The target is a Sel1 repeat family protein from Sulfuriferula nivalis, and the sequence used here may be just one domain of it.

Target sequence: MGWTLTLYQQSATQGYAPAQFQLGIMYDFGKGVQQDYVKAMNWYQKAADQGIAGAQNNLGFIYAKGKGVPQDYIQAMKWYMLAVNNGFTPAMQNMQNIKQLGVAVENGI

The site is mostly helical. It offers hydrophobic side chains, including I74, M77, M81, V84, M92, M95 and I98, with polar and charged ones such as D72, N85, Q96, K99 and E106 around them. The binder is an 86-residue minibinder that reaches the site with three helices.

Starting binder: DEELSREQARELFRKFKKWFMADGEGIEEAFEEFEEAFREFKDDPEAMEEFLRLMRKLFRRLRRRFFGFFGDEEEEEEEEEEEEEE

Everything here is computational: the structures are models, and each outcome comes from a prediction rather than an assay. Each mutant is compared with the parent, meaning the best design up to that point. Swaps are always in the binder.

## Mutant 1: E2→D + A30→N + R65→K

E2→D + A30→N + R65→K likely leaves complex formation about the same. Positions 2 and 30 have no stable contact with the target before or after. On helix 3, lysine keeps the salt bridge that R65 makes to the target's E106, so either positive side chain seems to serve.

Elsewhere, the binder's F20 picks up the target's M77 and its R56 pairs with the target's D72, while its F31 loses the target's V84. The starting design remains the parent.

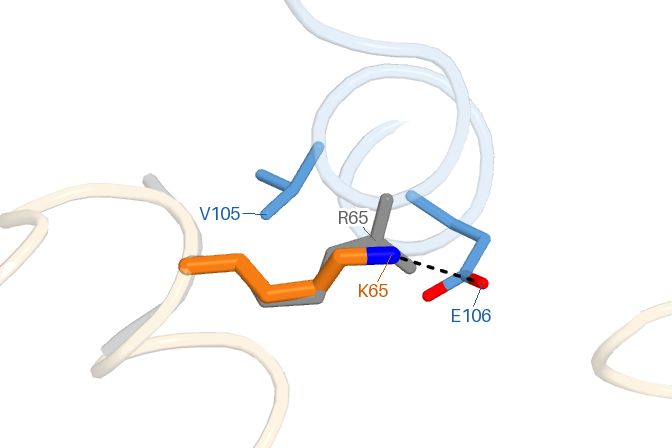
R65→K near the target's V105 and E106, with the old side chain in gray, the new one in orange and target residues in blue. These views use one predicted model apiece and draw its polar contacts as dashes; some don't hold up in repeat predictions, and the text doesn't count them.

## Mutant 2: F59→I

Relative to the parent, F59→I makes the design a poorer predicted binder. F59, on helix 3, lies against the target's Y73, I74 and I98, and with isoleucine the binder can no longer be placed reliably. Isoleucine is hydrophobic too, but it is shorter and branches close to the backbone, so it probably cannot span the patch as a flat ring does. F59 stays.

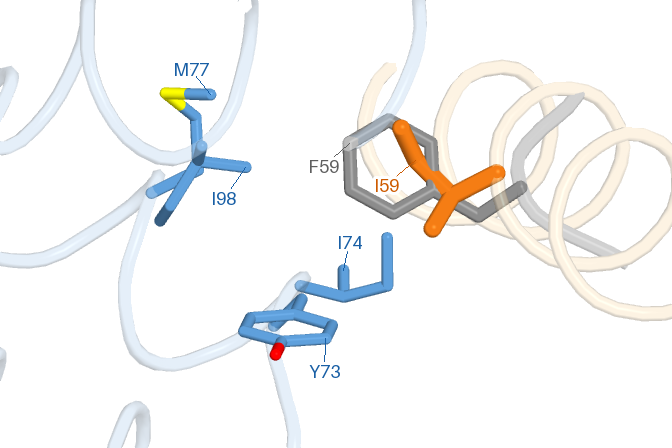
F59→I with the target's Y73, I74, M77 and I98.

## Mutant 3: R39→Q + R56→E + F69→W

What R39→Q + R56→E + F69→W does, basically, is cut predicted binding sharply, leaving no trustworthy model of the complex. In the parent, R39 on helix 2 grazes the target's N85, R56 on helix 3 rests on the target's I74, and F69 in a loop touches the target's G108.

Glutamate at 56 would put a negative charge near the target's D72, a plausible source of repulsion. The other swaps could contribute as well, and all are dropped.

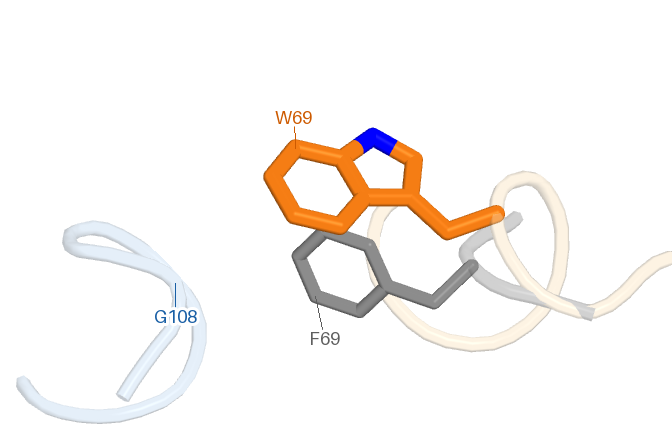
F69→W near the target's G108, with the mutant laid onto the parent's pose.

## Mutant 4: R39→N + F59→M + F69→Q

R39→N + F59→M + F69→Q likely disfavors complex formation strongly, and the docking becomes uncertain. The mutant shortens the side chain beside the target's N85 and removes the rings that meet its Y73/I74/I98 patch and G108. Trading F59 for flexible methionine fits the idea that this patch prefers a ring, though the accompanying swaps keep this from being a clean test. The parent is unchanged.

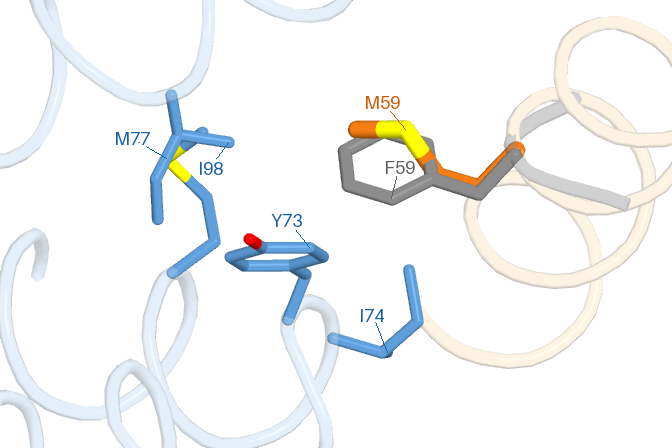
F59→M with the target's Y73, I74, M77 and I98.

## Mutant 5: F16→Y

Against the parent, F16→Y gives a much poorer predicted binder, with no dependable binding mode. F16, on helix 1, sits against the target's M77. Tyrosine adds only a hydroxyl, which suggests a snug, nonpolar spot with either no room for the extra atom or no hydrogen-bond partner for it. F16 is kept.

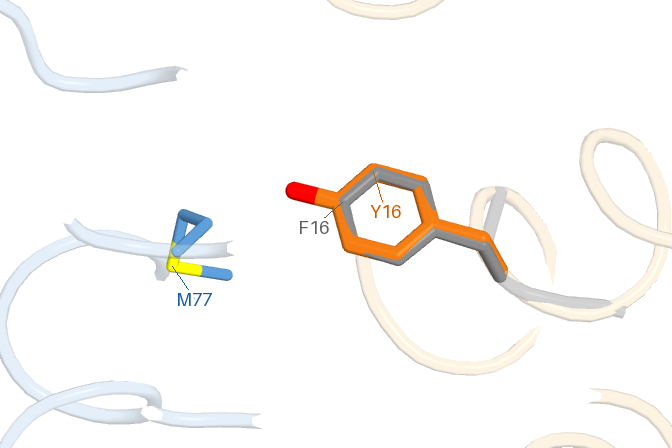
F16→Y next to the target's M77.

## Mutant 6: R63→A

What R63→A does, basically, is boost predicted binding. Neither residue at this helix 3 position holds a contact with the target, and the one change at the interface is that the binder's F20 now reaches the target's M77. Mutant 1 gains that contact without benefit, so the contacts don't really explain the result. Alanine may simply suit the helix. This mutant becomes the parent.

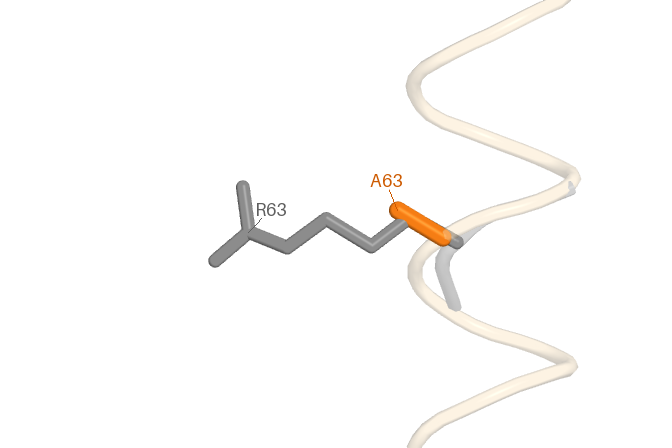
R63→A, with no target residue close enough to be drawn.

## Mutant 7: F67→Q

F67→Q likely disfavors complex formation by a wide margin. Position 67, late in helix 3, stays clear of the target with either side chain, yet the backbone hydrogen bond from the binder's F20 to the target's K99 disappears. The effect looks indirect, perhaps through the binder's own packing in this particular parent. The swap is not adopted here.

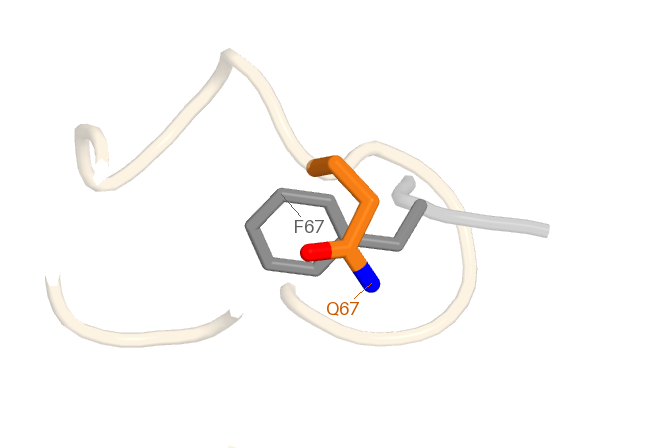
F67→Q, with no target residue near enough to show.

## Mutant 8: F66→A

Compared with the parent, F66→A makes a better predicted binder. F66, on helix 3, leans on the target's V105, whereas alanine only brushes it. The binder's F31 also loses the target's V84. Less contact is no explanation for a gain, though a bulky ring at this edge might hinder the rest of the binder from settling. A66 joins A63 in the parent.

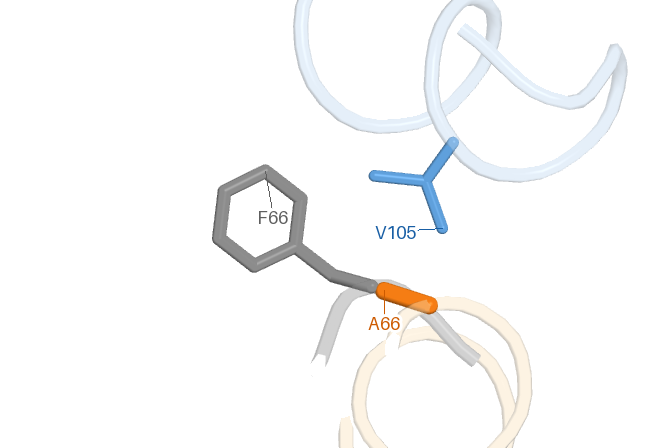
F66→A beside the target's V105.

## Mutant 9: F16→I + E35→L + M55→Q

What F16→I + E35→L + M55→Q does, basically, is reduce predicted binding severely, and no convincing complex emerges. In the parent, F16 contacts the target's M77, M55 on helix 3 covers its I74 and M77, and E35 on helix 2 skims its V84 and N85.

Losing a ring and adding a polar amide around the same target methionine could well spoil the hydrophobic packing. The effect of L35 can't be separated out, and none of these swaps is kept.

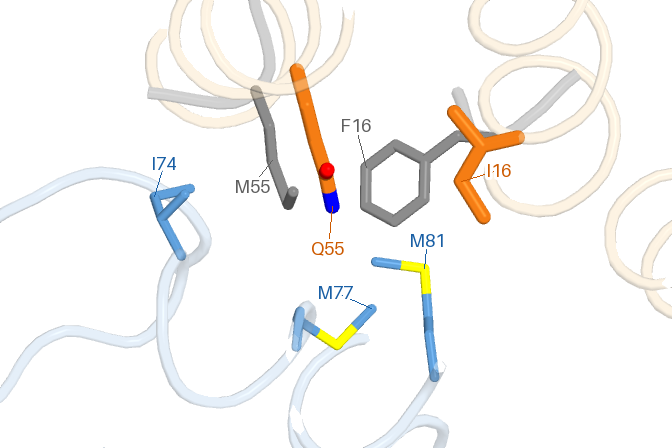
M55→Q and F16→I with the target's I74, M77 and M81.

## Mutant 10: F20→N + M55→W + L62→N

F20→N + M55→W + L62→N likely disfavors complex formation heavily, with the binder's position left unresolved. F20, on helix 1, normally contacts the target's M77, I98, K99 and G102, while L62 on helix 3 lightly meets its G102, V105 and E106. Asparagines would strip nonpolar surface from that end of the interface, and tryptophan may be too large for the space M55 fills by the target's I74 and M77. Any of these could be responsible. The parent stands.

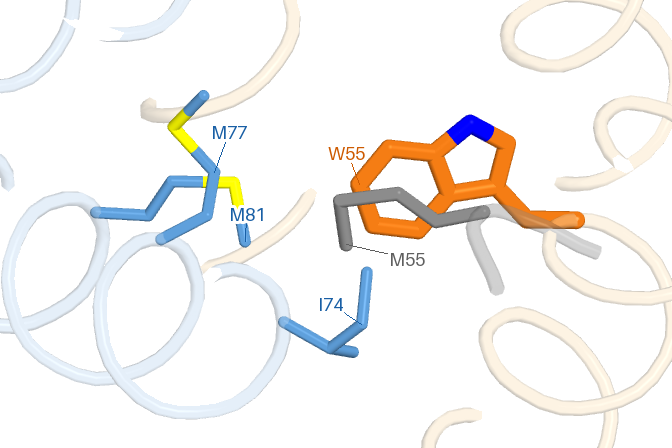
M55→W near the target's I74, M77 and M81, superimposed on the parent's pose.

## Mutant 11: W19→Y + F34→L + F51→W

Relative to the parent, W19→Y + F34→L + F51→W yields a far poorer predicted binder that cannot be docked with confidence. W19, on helix 1, spreads over the target's M77, M95 and K99. F34 on helix 2 and F51 on helix 3 both meet the target's M81.

All the replacements keep some hydrophobic character, so shape may be the trouble: less ring at 19, less bulk at 34 and more at 51. The set is discarded without showing which swap matters.

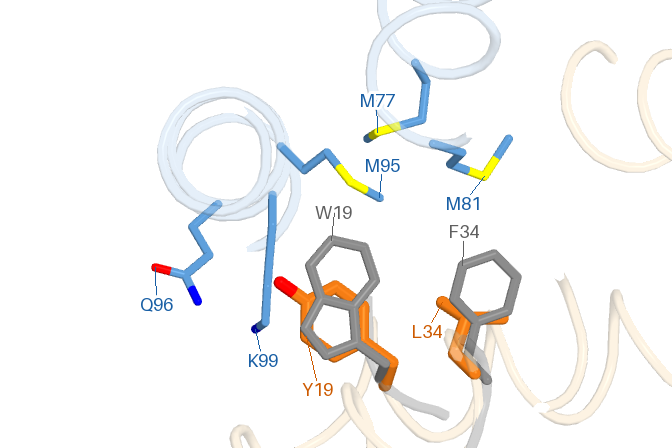
W19→Y and F34→L laid onto the parent's pose, with the target's M77, M81, M95, Q96 and K99.

## Mutant 12: L52→E + M55→Y + L62→N

What L52→E + M55→Y + L62→N does, basically, is weaken predicted binding greatly, again without a reliable pose. L52, on helix 3, lies against the target's I74 and K78. Glutamate might in principle pair with that lysine, but it would also put a charge against the isoleucine. With a larger ring at 55 and a polar residue at 62, the nonpolar face of helix 3 is probably disrupted in several places. Nothing carries forward.

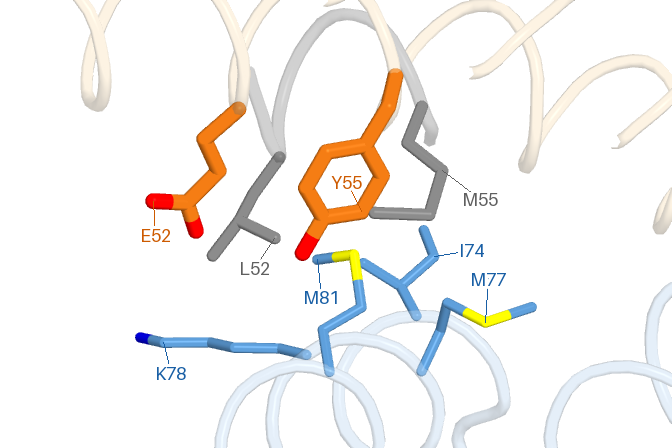
M55→Y and L52→E with the target's I74, M77, K78 and M81.

## Mutant 13: R56→L

R56→L likely disfavors complex formation to a large degree, and the modelled arrangement becomes unreliable. In this parent, R56 both rests on the target's I74 and forms a salt bridge with its D72. Leucine could supply hydrophobic contact but no charge. Together with the glutamate in mutant 3, this points to a need for a long, positive side chain. R56 stays.

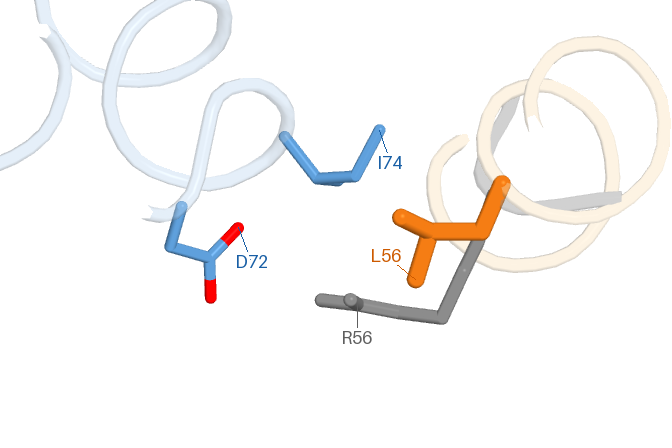
R56→L near the target's D72 and I74, overlaid on the parent's pose.

## Mutant 14: I27→E + E40→R + F67→Q

Set against the parent, I27→E + E40→R + F67→Q makes a better predicted binder. On helix 2, I27 simply touches the target's K99. E27 keeps that contact, adds a salt bridge to the same lysine and hydrogen bonds to the target's Q96. Positions 40 and 67 make no lasting target contact either way, and the binder's W19 and F20 lose their backbone hydrogen bonds to K99.

E27 is the most plausible contributor, though it is not tested alone. Notice that F67→Q is very costly in mutant 7, where F66 is still present, so its effect seems to depend on context. All three swaps enter the parent.

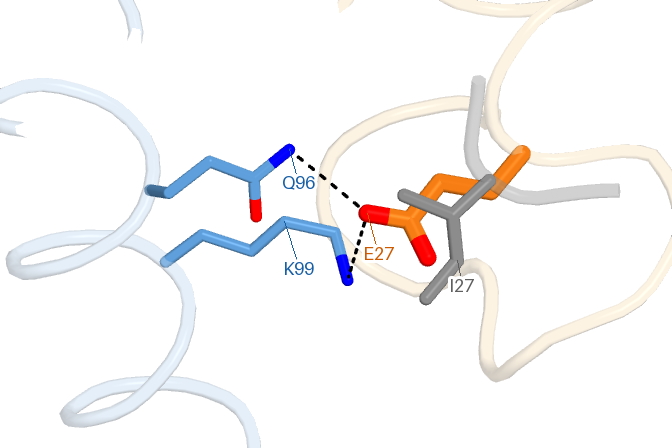
I27→E with the target's Q96 and K99.

## Mutant 15: R39→Q

What R39→Q does, basically, is reduce predicted binding. Glutamine sits more closely against the target's N85 than arginine does, and the binder's M21 gains a contact with the target's E106, so the contacts don't account for the decline. Arginine's charge may help within the binder, which would also fit mutants 3 and 4. R39 is retained.

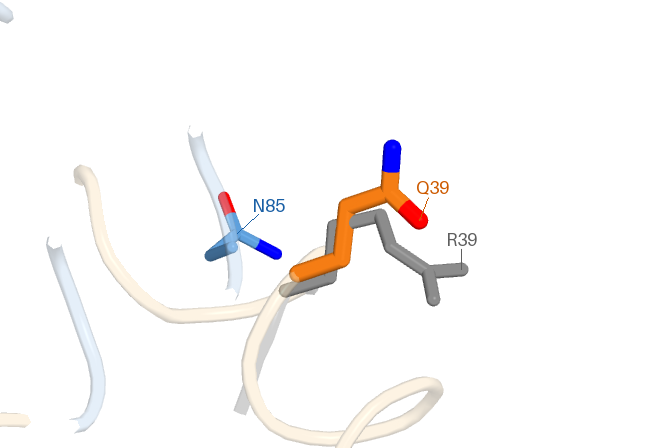
R39→Q beside the target's N85.

## Mutant 16: F34→L + E35→M

F34→L + E35→M likely favors complex formation. L34 keeps the contact with the target's M81. Where E35 only grazes the target's V84, M35 lies across M81, V84 and N85, although the binder's F20 lets go of the target's M77.

A flexible, nonpolar side chain should suit this largely hydrophobic patch better than a carboxylate, but the credit belongs to the pair. Leucine at 34 is evidently acceptable here, which shifts suspicion in mutant 11 toward the other swaps. This becomes the parent.

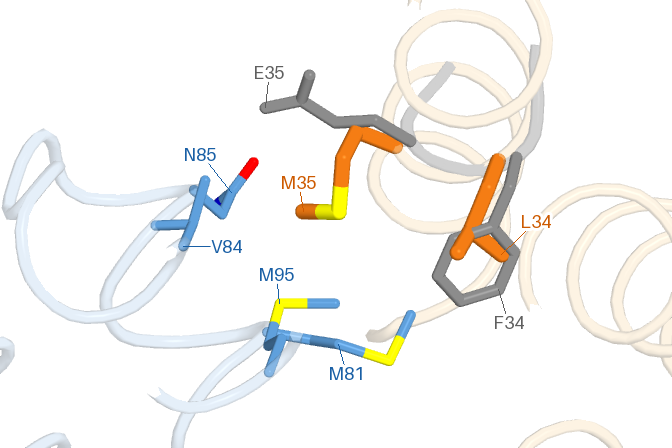
E35→M and F34→L with the target's M81, V84, N85 and M95.

## Mutant 17: F51→P

Relative to the parent, F51→P leaves the design a poorer predicted binder. The ring's contact with the target's M81 is lost, and proline makes none in its place. Proline also lacks a backbone NH and may distort helix 3, so both packing and helix geometry could be involved. F51 stays.

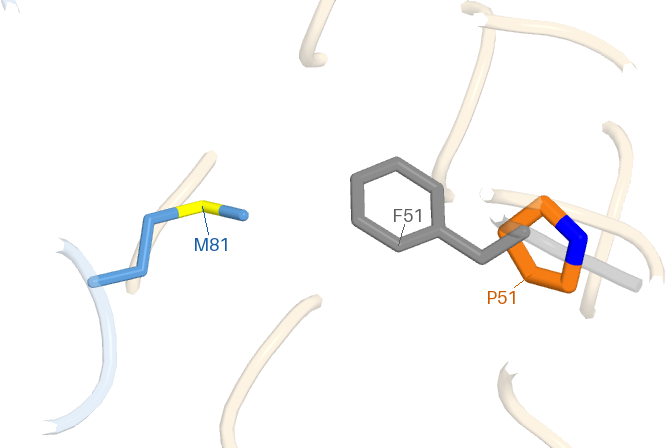
F51→P near the target's M81.

## Mutant 18: W19→V

What W19→V does, basically, is lower predicted binding drastically. Tryptophan spans the target's M77, M95 and K99, while valine loses the methionines and hardly reaches the lysine. The broad indole ring seems necessary to cover this surface, consistent with the tyrosine in mutant 11. W19 is kept.

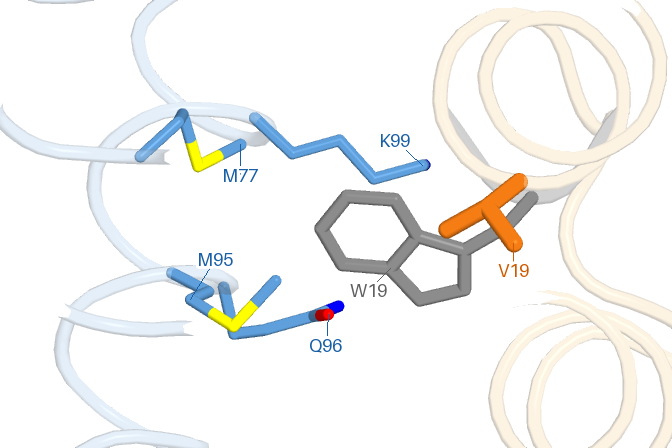
W19→V with the target's M77, M95, Q96 and K99.

## The resulting design

The best design is mutant 16, which carries I27→E + F34→L + E35→M + E40→R + R63→A + F66→A + F67→Q. It is predicted to bind far better than the start, and its interface is modelled with confidence.

Final binder: DEELSREQARELFRKFKKWFMADGEGEEEAFEELMEAFRRFKDDPEAMEEFLRLMRKLFRRLARRAQGFFGDEEEEEEEEEEEEEE

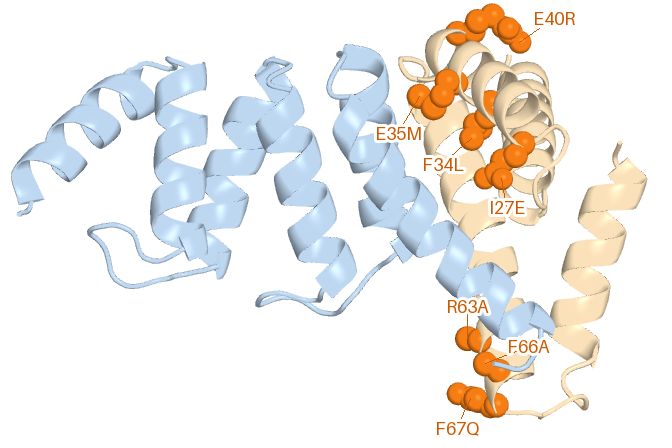
The whole final complex, with the target in pale blue, the binder in pale orange and the side chains that differ from the start as orange spheres.

## What this target wants

The predictions favor a closely fitted hydrophobic core. Single swaps support the binder's F16 against the target's M77, W19 across M77, M95 and K99, F51 on M81, and F59 on Y73, I74 and I98. The binder's F20, L52 and M55 also look worth keeping, though they are only changed in combinations. The L34 and M35 pair suits the target's surface around M81 and V84.

Around that core, the predictions favor complementary charges on the binder: arginine at 56 for the target's D72, arginine or lysine at 65 for E106, and probably glutamate at 27 for K99 and Q96. They also prefer alanine at 63 and 66 and arginine at 39, for reasons the contacts leave open.

They disfavor shrinking the core rings, adding a hydroxyl at 16, placing proline at 51 and removing the positive charge at 56. Combinations that put polar or bulkier residues on the hydrophobic face also fare badly in the models.